# Side-chain swaps in a minibinder against 4a-hydroxytetrahydrobiopterin dehydratase

The starting design is an 84-residue minibinder that lays four strands and a helix against a largely helical patch of its target, 4a-hydroxytetrahydrobiopterin dehydratase from Saccharomycetales.

Target: MYNKITKQAAQRLSQADIKTHLTKLPGWTLKDGSITKDFELKDFEKTWSFLNRVAMRSHLWGHHPTILTTYNKVCITLTTHDIGGVSDIDVKLAKRINGYEHD

Starting binder: SNNLSRFPYKVELHRNEEAGAALYLGIEMFRDKNGEKRYIIKLVDFSLKTGKILSEIELEVLDSLEEAKKRAKKYEKLARKVLQ

From the binder's strands, His14 hydrogen-bonds to target His59, and Asp45 to target His59 and His64. Binder Leu23, Leu43 and Ile57 cover a stretch that includes target Leu51, Ala55 and Met56, while Tyr75 on the binder's helix rests against target Phe44 and Trp48.

Every structure and effect on binding here comes from computation, not experiment. Each mutant is made from and compared with the reference, the best design so far. All swaps are in the binder.

## Proline in place of Asp45, isoleucine in place of Leu54, lysine in place of Ala79

What follows from changing two strands and the helix together?

Prediction: Weaker binding, with no reliable pose. Proline cannot reproduce Asp45's hydrogen bonds to the target histidines and may distort the third strand, but the other swaps could also contribute.

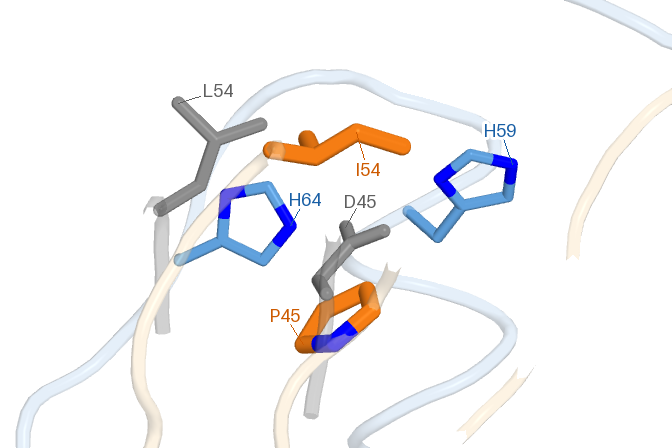
Proline in place of Asp45 and isoleucine in place of Leu54, with old side chains gray, new ones orange, and target His59 and His64 blue. Throughout, dashed lines are the polar contacts of just the one model drawn; only those that persist from model to model count as bonds in the text.

## Phenylalanine in place of Tyr75

How does removing this helix residue's hydroxyl affect binding?

Prediction: A large gain, and the mutant becomes the reference. The ring stays against target Trp48 but leaves Phe44, while binder Leu23 picks up target Ala55 and binder Val82 reaches target Ser49. A fully nonpolar ring plausibly suits the tryptophan's surroundings better.

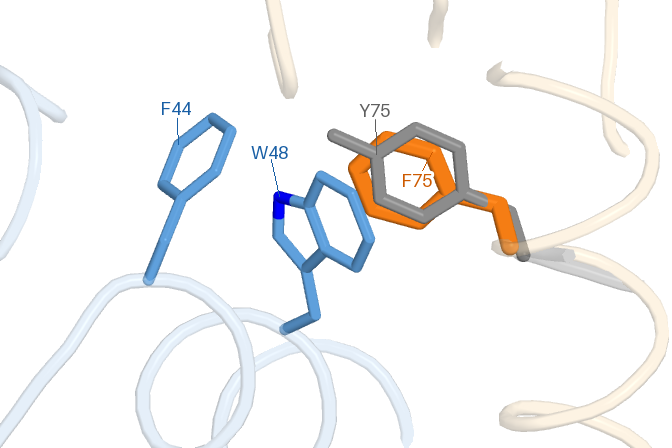
Phenylalanine in place of Tyr75, with target Phe44 and Trp48.

## Leucine in place of Glu60

What happens when this fourth-strand acid becomes hydrophobic?

Prediction: The mutant binds far more weakly. Glutamate lies against target Phe44, whereas leucine only grazes target Trp48. Binder Arg71 and Leu78 also lose that tryptophan, suggesting that the swap disturbs how the helix sits.

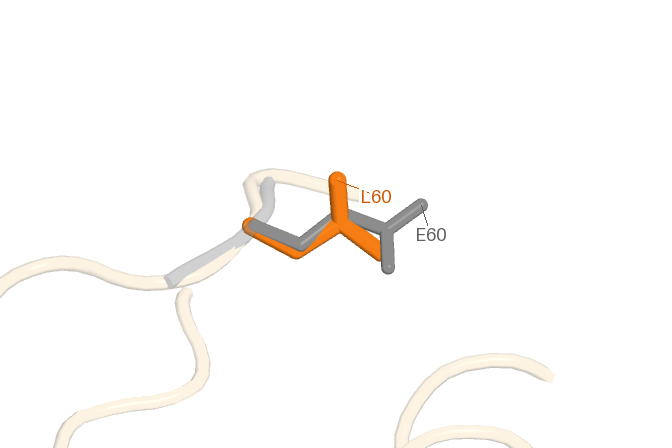
Leucine in place of Glu60, with the old binder overlaid on the new pose and no target residue near enough to draw.

## Histidine in place of Leu43

How does a polar ring fare on the third strand?

Prediction: The swap is deleterious. Histidine keeps leucine's contacts with target Asn52 and Ala55 and adds a hydrogen bond to Asn52, while binder Val82 loses target Ser49. The new bond may not repay the cost of burying this polar ring.

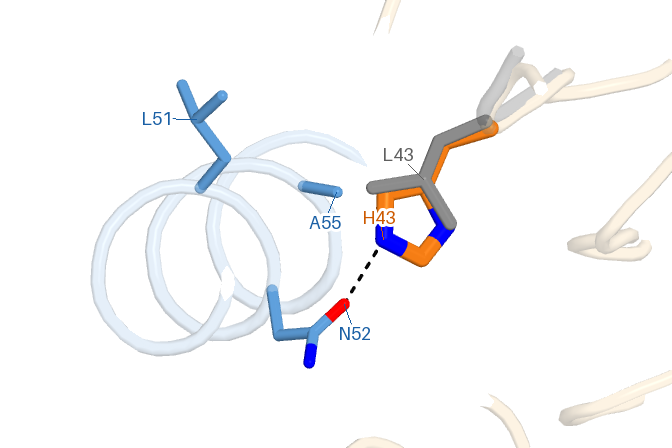
Histidine in place of Leu43, with target Leu51, Asn52 and Ala55.

## Histidine in place of Leu23, asparagine in place of Val82

What do polar side chains do at these second-strand and helix positions?

Prediction: A large loss, and the binder cannot be placed with confidence. In the reference, Leu23 meets target Ala55 and His59, and Val82 meets target Ser49, Asn52 and Arg53. Giving up nonpolar packing at either site could be responsible.

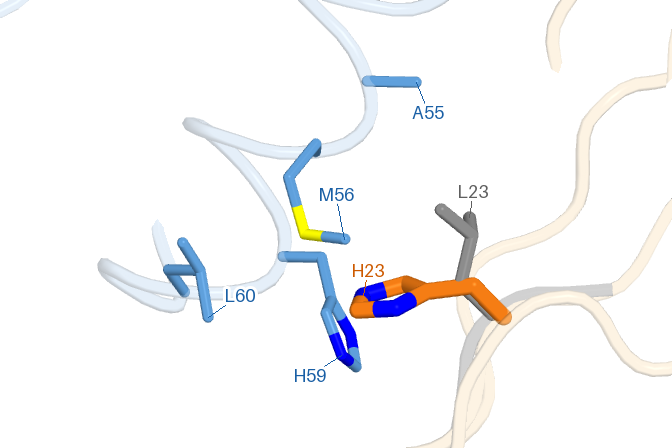
Histidine in place of Leu23, overlaid on the reference pose, with target Ala55, Met56, His59 and Leu60.

## Alanine in place of Leu23

What if this position stays nonpolar but shrinks?

Prediction: The mutant binds more weakly. Alanine still touches target His59 but no longer reaches Ala55. Other contacts shift both ways, yet leucine's bulk appears useful against the target helix.

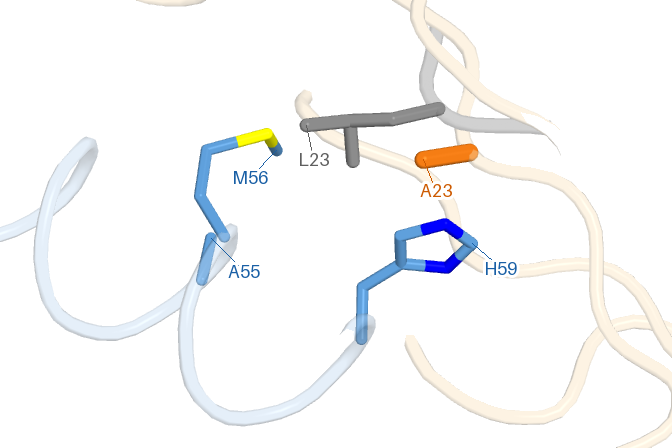
Alanine in place of Leu23, with target Ala55, Met56 and His59.

## Isoleucine in place of Glu60

How does a β-branched residue, usually comfortable in strands, do here?

Prediction: It is strongly deleterious. No dependable pose shows what replaces glutamate's contact with target Phe44. Together with the leucine result, this suggests that branched hydrocarbons are poor substitutes for the flexible, charged side chain.

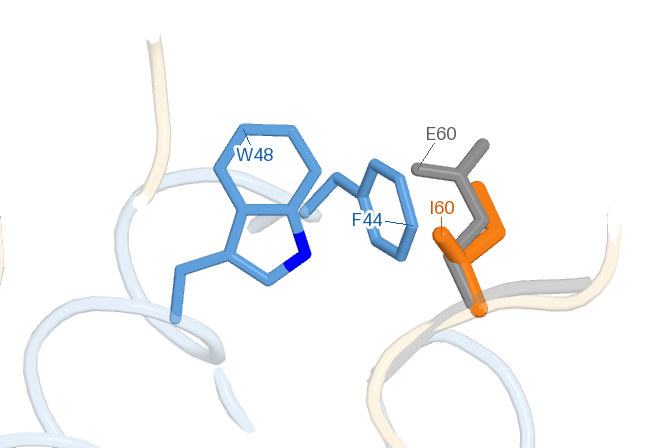
Isoleucine in place of Glu60, overlaid on the reference pose, with target Phe44 and Trp48.

## Asparagine in place of Ala22, serine in place of Ala79

What comes of making two alanines polar, on the second strand and the helix?

Prediction: Tighter binding, and both swaps join the reference. Ala79 only brushes target Asn52, but serine hydrogen-bonds to it. Position 22 skims target His59 before and after, so serine is the likelier contributor, although neither swap is tested alone.

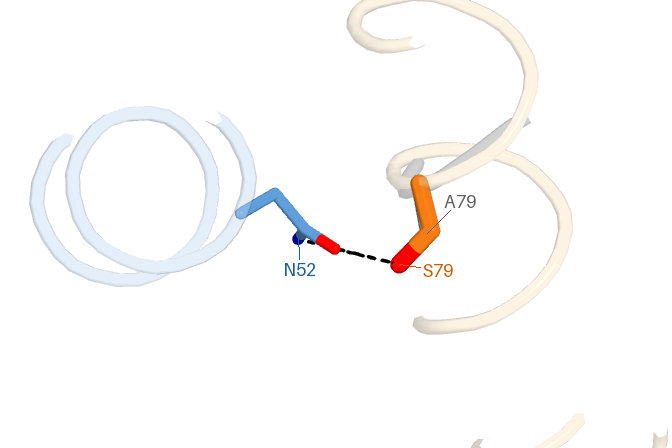
Serine in place of Ala79, with target Asn52.

## Glutamate in place of Asp45, glutamine in place of Glu58

What is the effect of two conservative strand swaps?

Prediction: Much weaker binding, with an uncertain pose. Glutamate keeps the charge but may be too long to bridge target His59 and His64. Binder Glu58 bonds to target Thr69 through backbone, which glutamine could also do, though its swap cannot be cleared.

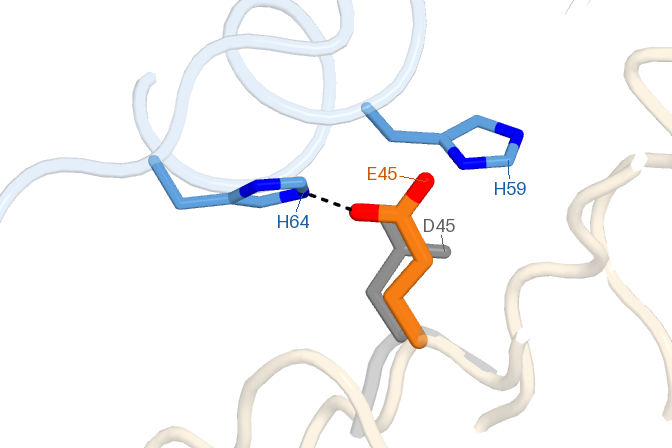
Glutamate in place of Asp45, with target His59 and His64.

## Tyrosine in place of Leu43, methionine in place of Ser55, valine in place of Ile57

What happens when two strand residues grow and another shrinks?

Prediction: A gain, and all three swaps carry forward. Tyrosine keeps leucine's contacts, hydrogen-bonds to target Asn52 and reaches Met56. Where serine touches only target His64, methionine also covers Ala55, Ser58 and Ile67. Valine gives up target Ala55 but retains Leu51 and Ile67. The broader packing may outweigh a lost backbone bond to target Thr69 and a lost salt bridge to target Glu45.

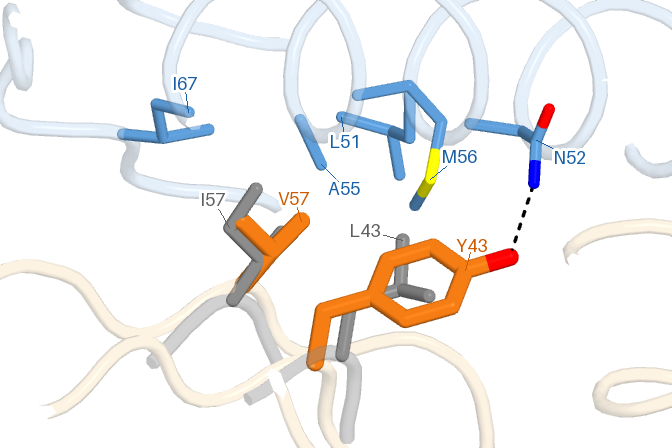
Tyrosine in place of Leu43 and valine in place of Ile57, with target Leu51, Asn52, Ala55, Met56 and Ile67.

## Phenylalanine in place of Glu18, lysine in place of Glu56

How does replacing acids in a loop and the fourth strand affect binding?

Prediction: The pair is about neutral, and the reference stays. Phenylalanine still touches target Lys4 but loses the salt bridge to it and the contacts with target Lys7. Binder position 56 hardly meets target Ile67 either way. Neither acid seems essential.

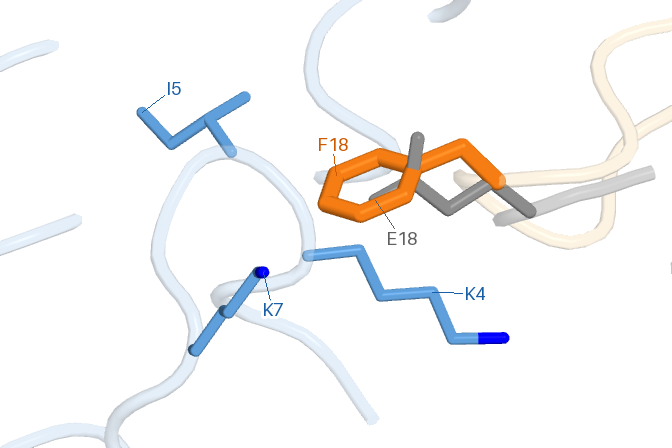
Phenylalanine in place of Glu18, with target Lys4, Ile5 and Lys7.

## Alanine in place of Asp45, tryptophan in place of Leu83

What results from trimming a strand residue and enlarging one at the helix's end?

Prediction: A large loss. Alanine touches target His64 but bonds to neither histidine, while tryptophan meets target Met56 and Leu60 just as leucine does. The missing hydrogen bonds are a plausible cause, and tryptophan's bulk may add to the cost.

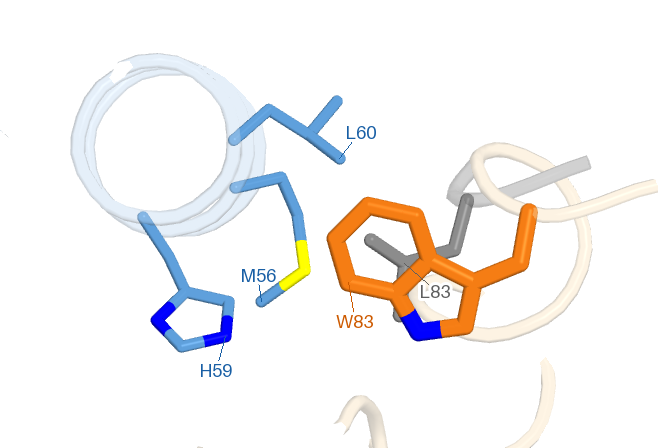
Tryptophan in place of Leu83, with target Met56, His59 and Leu60.

## Alanine in place of Leu59, valine in place of Phe75

How do smaller hydrophobic residues fare on the fourth strand and the helix?

Prediction: The mutant binds far more weakly. Both new residues touch target Trp48, but position 59 leaves target Leu51, and binder Tyr43 loses its hydrogen bond to target Asn52. The smaller pair probably fills this region less well.

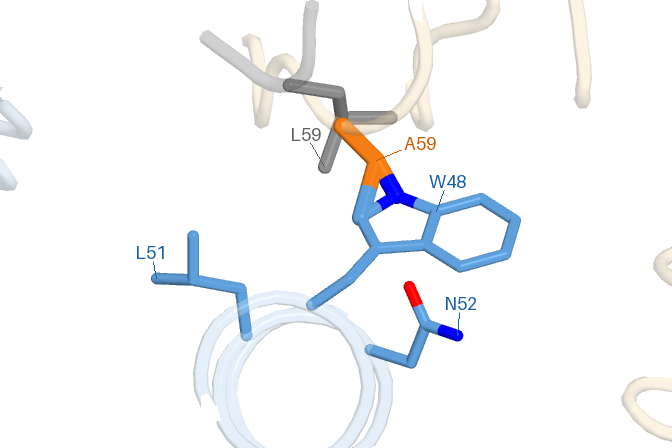
Alanine in place of Leu59, with target Trp48, Leu51 and Asn52.

## Glycine in place of Asp45

What does removing this side chain do by itself?

Prediction: Binding weakens. Glycine makes no lasting contact with the target, so the hydrogen bonds to His59 and His64 disappear. This isolated swap supports a role for aspartate's bridge, though glycine may also loosen the strand.

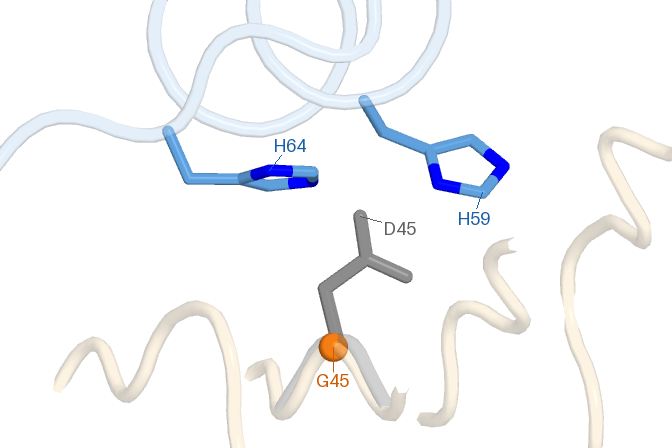
Glycine in place of Asp45, with target His59 and His64.

## Leucine in place of Met55, valine in place of Leu83

What follows when these strand and helix residues stay nonpolar but shorten?

Prediction: The pair is strongly deleterious. Position 55 loses target Ser58, position 83 loses target Leu60, and binder Tyr43 slips off target Met56. Reach seems to matter, although the two effects cannot be separated.

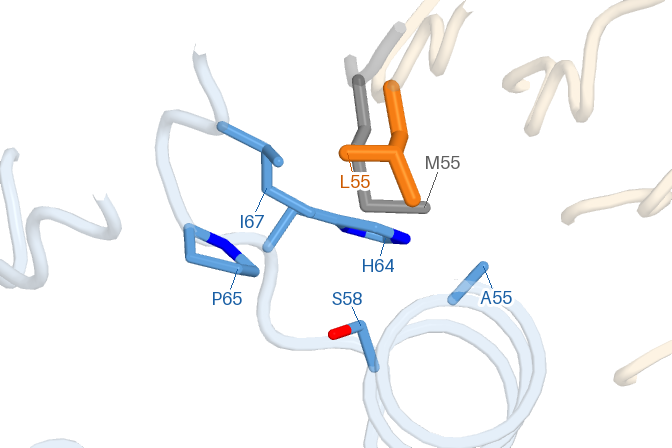
Leucine in place of Met55, with target Ala55, Ser58, His64, Pro65 and Ile67.

## Threonine in place of Asn16, phenylalanine in place of Tyr43

What happens without the first-strand amide and the third-strand hydroxyl at these positions?

Prediction: A loss. Threonine stays against target His59 but lacks asparagine's hydrogen bonds to the backbone of target His59 and Leu60. Phenylalanine gains target Trp48 and Leu51 but loses Met56 and the bond to Asn52. The new packing apparently does not compensate, and either swap could be responsible.

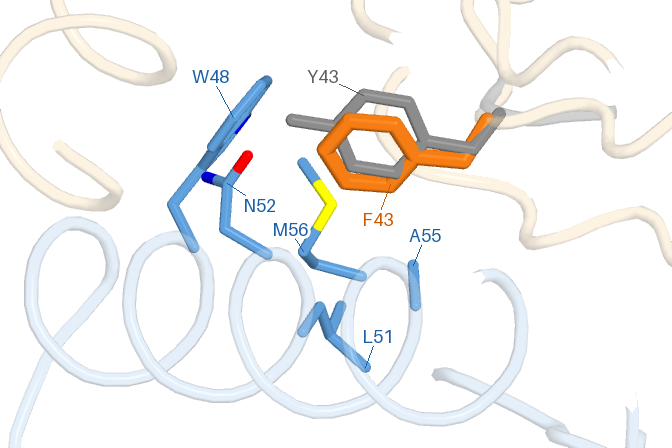
Phenylalanine in place of Tyr43, with target Trp48, Leu51, Asn52, Ala55 and Met56.

## Valine in place of Pro8, arginine in place of Glu58

What comes of replacing a first-strand proline and reversing a fourth-strand charge?

Prediction: The pair is beneficial and enters the reference. The contacts do not explain why: before and after, position 8 has no persistent target partner, and position 58 only grazes target Leu51 and Thr69.

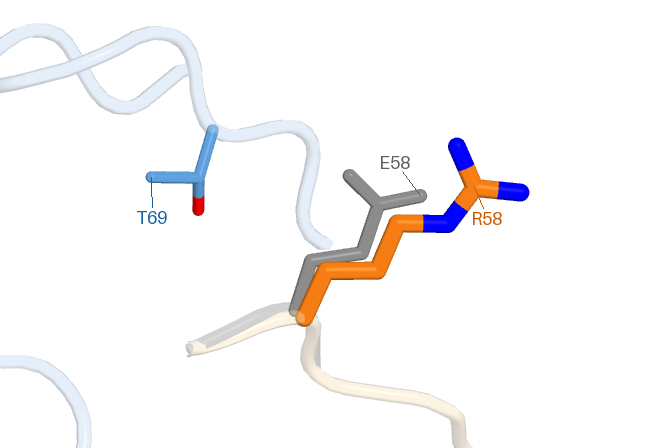
Arginine in place of Glu58, with target Thr69.

## The resulting design

This mutant is the best overall, with a confidently modelled interface, and is predicted to bind far more tightly than the start. It carries Val8, Asn22, Tyr43, Met55, Val57, Arg58, Phe75 and Ser79.

Final binder: SNNLSRFVYKVELHRNEEAGANLYLGIEMFRDKNGEKRYIIKYVDFSLKTGKILMEVRLEVLDSLEEAKKRAKKFEKLSRKVLQ

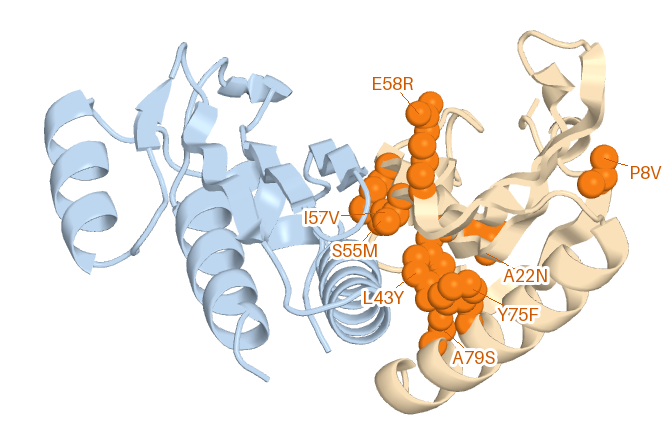
The whole final complex, with the target pale blue, the binder pale orange and side chains that differ from the start as orange spheres.

## What this target wants from a binder

The predictions favor nonpolar side chains with enough reach: Phe75 against target Trp48, Leu23 against target Met56 and His59, and, on evidence from combined swaps, Leu59 on target Leu51, Met55 across target Ser58 and His64, and Leu83 on target Met56 and Leu60.

They also favor well-placed polar groups, most clearly Asp45 between target His59 and His64. The preferred combinations have Asn16 bonding to the target backbone, and Tyr43 and Ser79 bonding to target Asn52.

They argue against replacing Asp45, shrinking Leu23, shortening the pairs at 59 and 75 or at 55 and 83, and putting leucine or isoleucine in place of Glu60. As histidine at binder position 43 shows, an added hydrogen bond can still come with a predicted loss.